Client: The target is a sigma factor from Lysinibacillus parviboronicapiens, possibly a single domain, and the site is mostly helical. The binder is an antibody Fv.

Target: MELETIYITYMNDIYRYLYSLTKNHTLAEDLLQDAFTKAHITLLGQEIQDIKPWLFKVAYYTYIDSTRNLVVRVYTHRFIKWCIITTTH

Starting design: VH: QVQLQQSGPELVKPGVSVKISCKASGYTFTHYDIYWVKQRPGQGLEWIGWIIPKYGEAKYNEKFKGKATLTADTSSSTASMQLSSLTSEDSAVYFCAREEDFAMAYWGQGTSVTVSS VL: DIVLTQSPASLAVSLGQRATISCRASESLLHRGNNWLNWYQQKPGQPPKLLIYRASNLASGIPARFSGSGSRTDFTLTINPVEADDVATYYCQQTMKAPITFGSGTKLEIK

Predicted structure:
Amino acid sequence: MELETIYITYMNDIYRYLYSLTKNHTLAEDLLQDAFTKAHITLLGQEIQDIKPWLFKVAYYTYIDSTRNLVVRVYTHRFIKWCIITTTH
Amino acid sequence: QVQLQQSGPELVKPGVSVKISCKASGYTFTHYDIYWVKQRPGQGLEWIGWIIPKYGEAKYNEKFKGKATLTADTSSSTASMQLSSLTSEDSAVYFCAREEDFAMAYWGQGTSVTVSS
Amino acid sequence: DIVLTQSPASLAVSLGQRATISCRASESLLHRGNNWLNWYQQKPGQPPKLLIYRASNLASGIPARFSGSGSRTDFTLTINPVEADDVATYYCQQTMKAPITFGSGTKLEIK
């Protein structure tokens, strides 16, 4: 399944979920973009059997990371452009 | 028909706790968030927090952390709010409401809590 | 926290006339083409009732004489024509970001 198709199919569901967790439209959009960036990187190197539950898990952990490490998250965003494969949360 | 049926009025003494229930019907309980709202007599509306019934995850307005505890029981389709260490400032009508499209589209009838010395 | 300032605090309008209620937000409520402001009607002894969502969209079952307008920080609820059944308190609400907040309310009375 192409990444554009995955985005179109699930973006609204993932956005609503991230809004449900945050009640913040700006933060939900930022987390949506982060979650799909991480999903894109994983899908370049792996096949995922059941996309929907996996995407929700990626979104949840993206949210959890944002609540624990705001400074690290900003720094990680800048490093993702440079060191995508080696970045950890 | 979406309905949110709240428990009846409470008249309680200061220092005790009270639990307000909100029984949902007419929809799939785990698909929608439940908000809780406080309204003191002659006052406006104050958001307490919300719960995501699917995950049982509750979030709070900072003003109500330590005062309110939100839970959900998916087997009975019931959201509940416990108010602890009650004072006269907690005397109010409390509403549950269901989210739909980023608004509070369906409301319970309200539960009056009166804290008297 | 986003503060919503409603004006006037109370309003008396003759039957058949136009009522205009203002809500001003301390921060922009516009995000990707949507204004995250809702309007509610509350009658004594009743829960609030959703009238308008996303600034200008009429909720299901609400008469077309209710309308909402505005963008970013300045919003208006208009009732035209006012009917006796419209005697109530009206609240704006923002859902742009937590904590979710309401305006202080505007009481509508008939002259």

Consultant: On the target, the site runs through helical R16, Y19 and S20, across a loop at K23 and N24, and on to H25 and E29, with Y60 and Y63 alongside. Every structure and binding effect here is computed, not measured. Numbering is sequential along each chain, and residues not marked heavy or light are the target's. The parent is the best design so far.

Client: Rate light W36T with light A98K: helps, hurts, or neutral?

Consultant: Hurts, by prediction. Light T36 still rests on H25, and light K98 retains the backbone hydrogen bond to K23. Elsewhere, heavy E99 loses its salt bridge to K23, and packing on T22 and T26 lapses. Either replacement could be responsible.

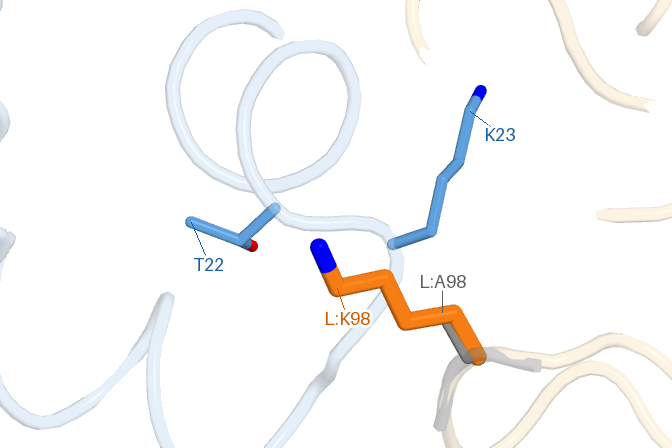
Light A98K near target T22 and K23, with the old side chain gray, the new one orange and target residues blue. In every panel, a dashed line is a polar contact in that particular model; the text counts only contacts that most of the models share.

Client: For heavy W50Y with light R32K, which way does binding move?

Consultant: Neither way, as modelled, so the parent stays. Heavy Y50 gives up packing on T22 but hydrogen-bonds to the backbone of L21 as well as S20. Light K32 lacks the arginine's salt bridge to E29, and heavy E99 loses its own to K23. Gains and losses may cancel.

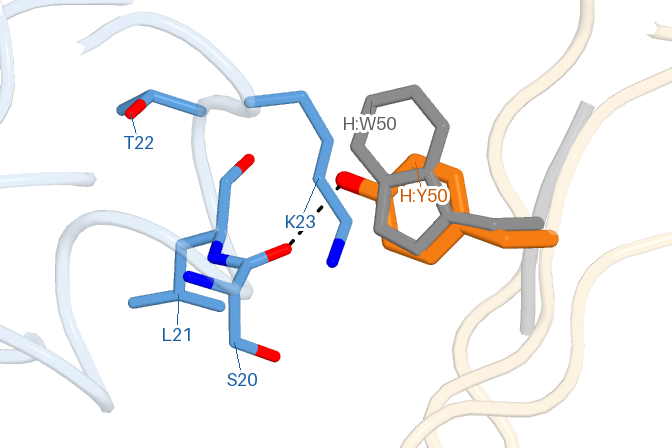
Heavy W50Y beside target S20, L21, T22 and K23.

Client: Would you keep or drop heavy D33N with heavy F102L?

Consultant: Drop it; predicted binding suffers badly, and no reliable pose emerges. In the parent, heavy D33 pairs with K23 and hydrogen-bonds to S20, while heavy F102 lies against Y15, R16, Y19 and H25. Removing both charge and ring probably undermines two anchors.

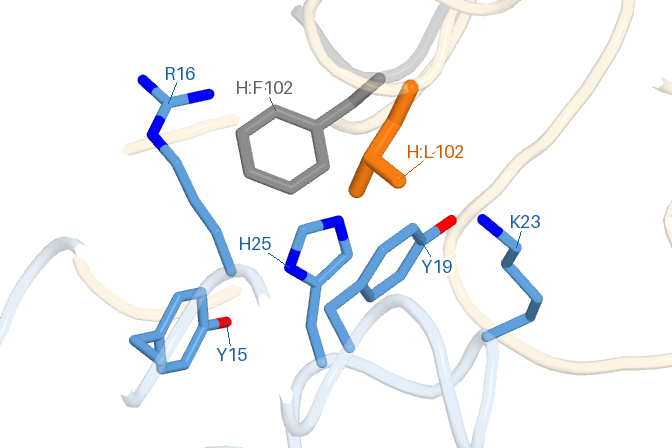
Heavy F102L overlaid on the parent's pose, with target Y15, R16, Y19, K23 and H25.

Client: Does heavy F102S with light W36I bring stronger binding than the parent's?

Consultant: No, computed binding weakens sharply. Heavy S102 trades the ring's broad packing for a hydrogen bond to H25, which light I36 still touches. The pose shifts, and heavy D101 loses its salt bridge to R16. The smaller side chains may no longer brace the interface.

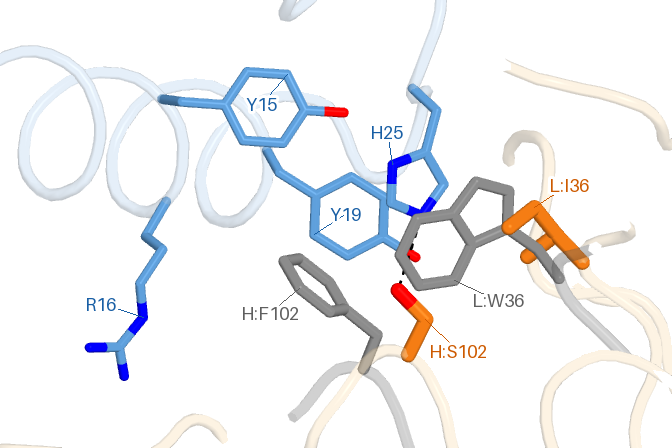
Heavy F102S and light W36I with target Y15, R16, Y19 and H25.

Client: Does the design with heavy Y35K, heavy I52S and light T95M lose affinity?

Consultant: Yes, a large loss is predicted, with no trustworthy placement. Heavy Y35 hydrogen-bonded to K23, heavy I52 covered S20 and L21, and the light T95 backbone bonded to Y19 and H25. A lysine facing K23 could repel it, though that effect isn't isolated.

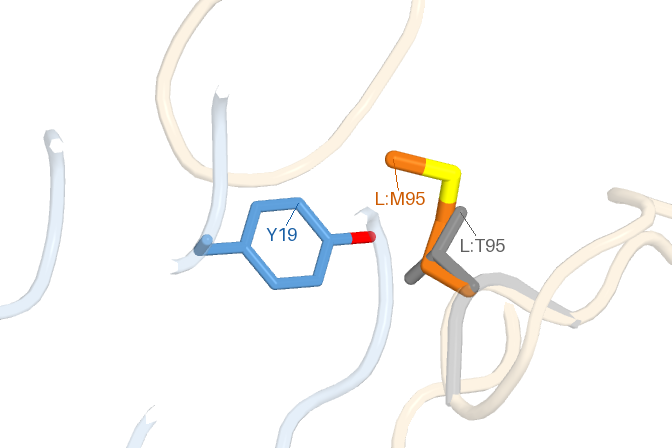
Light T95M overlaid on the parent's pose, near target Y19.

Client: Say we engineer in heavy E57G, heavy E99D and light R32K. Gain, loss, or no real change?

Consultant: A steep predicted loss, leaving the new contacts uncertain. Heavy E57 only grazed the target, while heavy E99 and light R32 formed salt bridges to K23 and E29. Both bridges vanished in the heavy W50Y design without net harm, so their loss may not explain this.

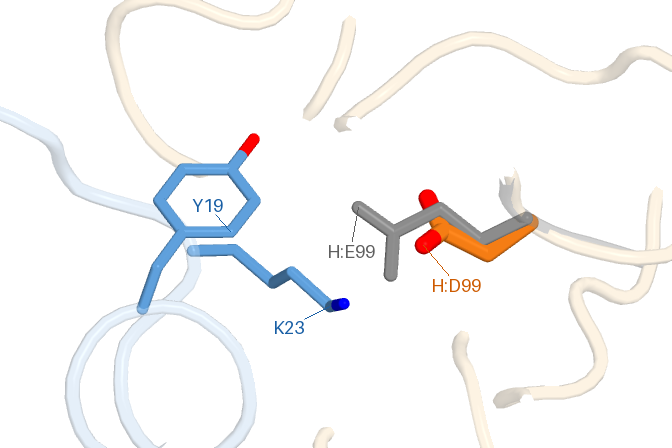
Heavy E99D overlaid on the parent's pose, near target Y19 and K23.

Client: How do you rate heavy D33H with light T95W?

Consultant: It hurts greatly in the prediction, and the binder finds no settled position. Histidine removes the negative charge facing K23, and tryptophan may crowd the light-chain backbone where it meets Y19 and H25.

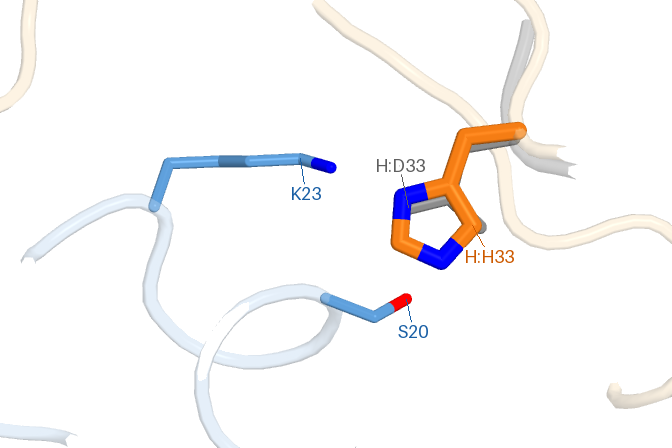
Heavy D33H overlaid on the parent's pose, with target S20 and K23.

Client: Which direction does binding take with light W36L and light T95S?

Consultant: Far downward, as computed, without a dependable pose. The parent holds H25 with the light W36 ring and the light T95 backbone. Shrinking both side chains might loosen that support.

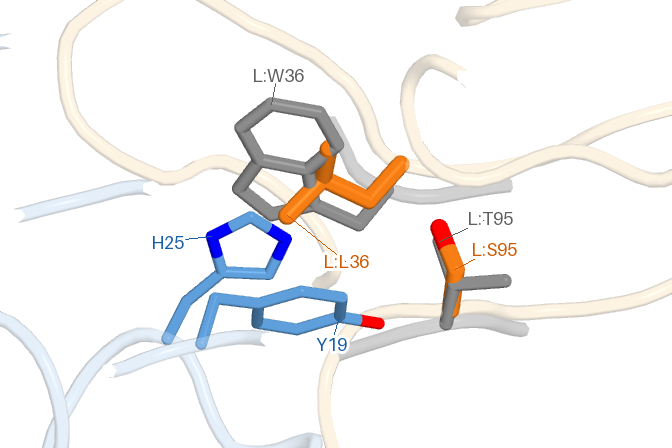
Light T95S and light W36L with target Y19 and H25.

Client: Keep or drop heavy F102Y, light T95D and light K97Q?

Consultant: Keep them; predicted binding improves, and this becomes the parent. Heavy Y102 covers the same residues as the phenylalanine, light D95 preserves the backbone bonds to Y19 and H25, and light Q97 still leans on N24. These unchanged contacts don't explain the gain.

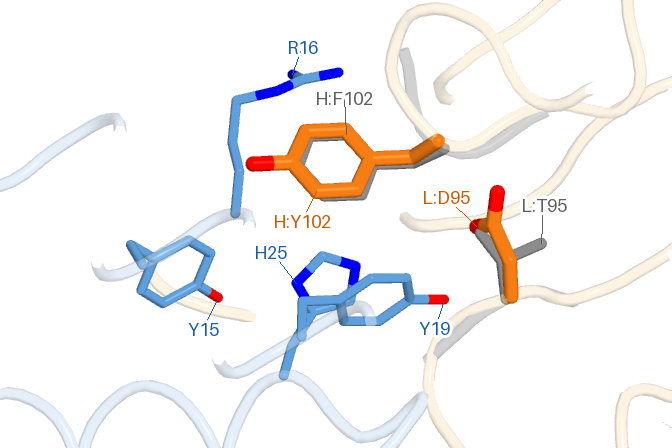
Heavy F102Y and light T95D with target Y15, R16, Y19 and H25.

Client: Do heavy Y102R and light D95T strengthen binding?

Consultant: No, modelled binding weakens drastically, with no credible arrangement. Light D95T restores the starting residue, which made the same backbone bonds, so suspicion falls on the arginine. It removes an aromatic ring and brings positive charge near R16.

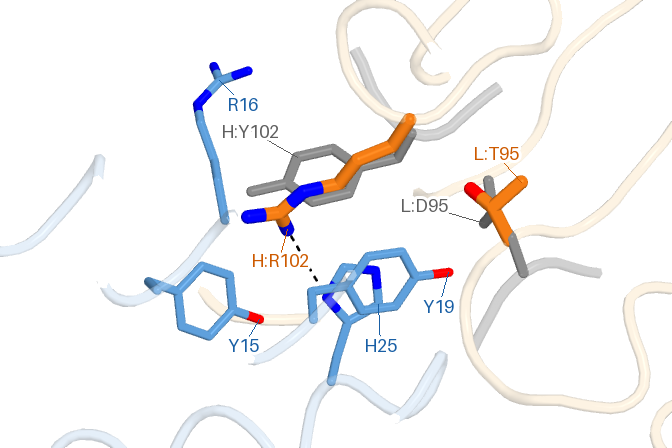
Heavy Y102R and light D95T with target Y15, R16, Y19 and H25.

Client: Is affinity lost with heavy Y35D, light R32H and light Q97N?

Consultant: Yes, predicted affinity plunges, and the pose is unresolved. The old residues touched K23, E29 and N24, respectively. Aspartate might seem to suit K23, but all three replacements are shorter and may not reach their partners.

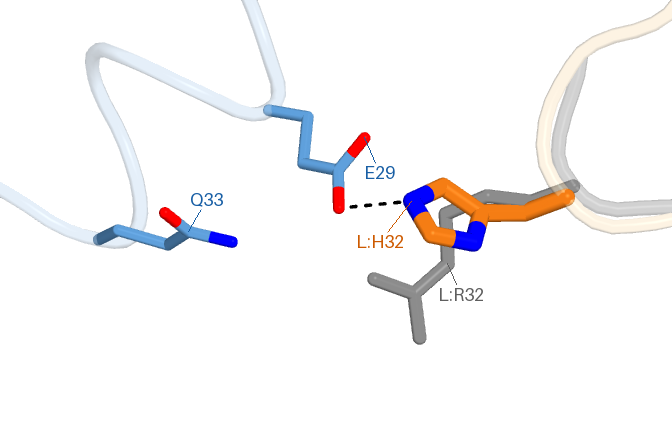
Light R32H with target E29 and Q33.

Client: Suppose we introduce heavy I34M and light W36S. Gain, loss, or no real change?

Consultant: A predicted gain, giving a new parent. Light S36 hydrogen-bonds to H25 where tryptophan packed, and light D95 adds another bond to it. Heavy Y102 slips off Y15 and R16, and light H31 off T26. Polar partners appear to suit H25, whose ring can donate or accept hydrogen bonds. Heavy position 34 has no lasting target contact before or after, but could contribute indirectly.

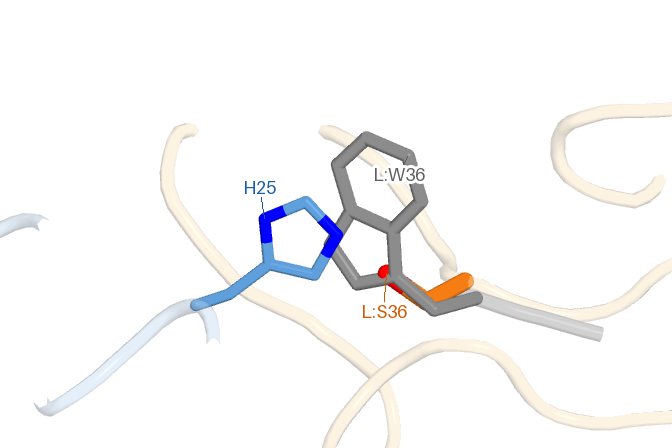
Light W36S beside target H25.

Client: Does heavy Y35D with light Q97V help, hurt, or do neither?

Consultant: It is expected to hurt severely, and no convincing complex forms. Heavy Y35 both packed against K23 and hydrogen-bonded to it, while light Q97 lay against N24. Every design replacing that tyrosine fares badly, suggesting it matters, although it never changes alone.

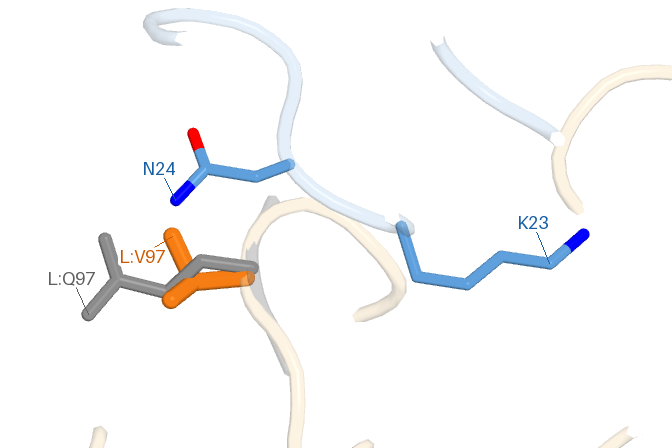
Light Q97V overlaid on the parent's pose, with target K23 and N24.

Client: Which way does binding go with heavy I52M and heavy E57Q?

Consultant: Steeply downward, by prediction. Heavy M52 retains S20 and L21 and also reaches Y17. Heavy Q57 still brushes L21 but no longer Y63, and light H31 gains a hydrogen bond to E29. These modest changes don't account for the drop.

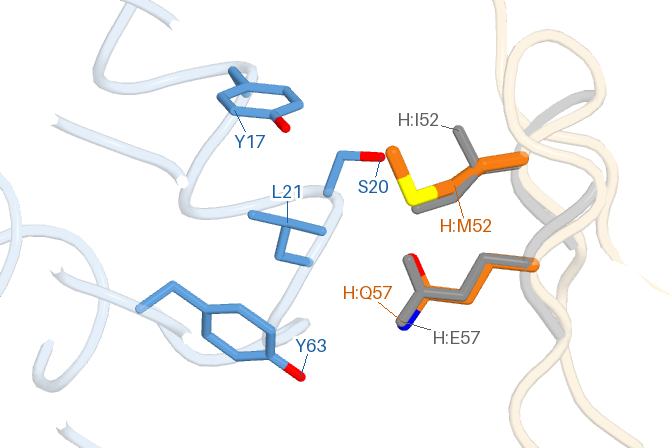
Heavy I52M and heavy E57Q with target Y17, S20, L21 and Y63.

Client: Would you keep heavy Y55L with light S36H?

Consultant: Keep it as the parent; computed binding improves. Light H36 both hydrogen-bonds to H25 and packs against it, combining the roles of serine and tryptophan. Heavy L55 exchanges packing on Y17 for glancing contact with Y17, L21 and Y60, while heavy E57 gains a hydrogen bond to Y60. Either replacement could supply the benefit.

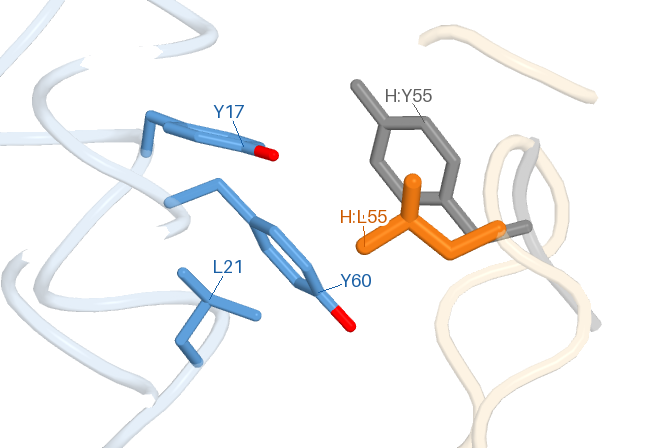
Heavy Y55L with target Y17, L21 and Y60.

Client: Which design is best overall?

Consultant: That one, carrying heavy I34M, Y55L and F102Y, and light W36H, T95D and K97Q. It is predicted to bind far better than the start, with a confidently modelled interface.

Final design: VH: QVQLQQSGPELVKPGVSVKISCKASGYTFTHYDMYWVKQRPGQGLEWIGWIIPKLGEAKYNEKFKGKATLTADTSSSTASMQLSSLTSEDSAVYFCAREEDYAMAYWGQGTSVTVSS VL: DIVLTQSPASLAVSLGQRATISCRASESLLHRGNNHLNWYQQKPGQPPKLLIYRASNLASGIPARFSGSGSRTDFTLTINPVEADDVATYYCQQDMQAPITFGSGTKLEIK

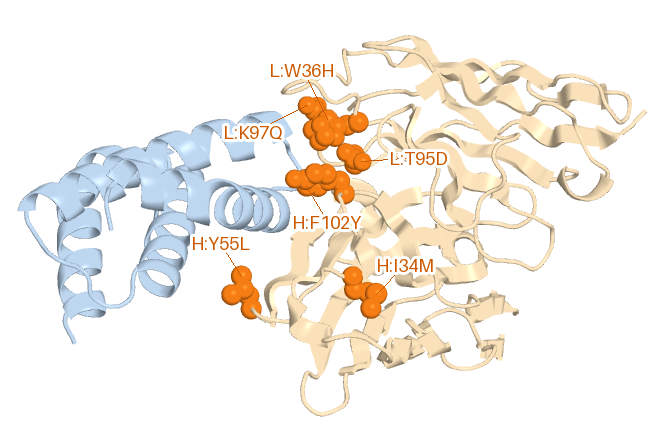
The whole final complex, with the target pale blue, the binder pale orange and side chains that differ from the start as orange spheres.

Client: What does this target want from a binder?

Consultant: The predictions favor surrounding K23 with an acid and aromatics: heavy D33, heavy Y35 and heavy W50. They also favor an aromatic at heavy 102 against Y19 and H25, with light H36 and light D95 hydrogen-bonding to H25. The backbones of light 95, 96 and 98 secure the target's loop and its flanks. At the edges, heavy D101 pairs with R16, heavy I52 covers L21, heavy E57 and heavy K59 bond to Y60 and Y63, and light H31 and light R32 meet E29.

They argue against neutralizing heavy D33, putting charge at heavy 35, removing the ring at heavy 102, replacing heavy I52 or heavy E57, and adding bulk at light 95. At light 36, threonine, isoleucine and leucine all appear in poorer designs. Since replacements always come in groups, each single-position preference remains an inference.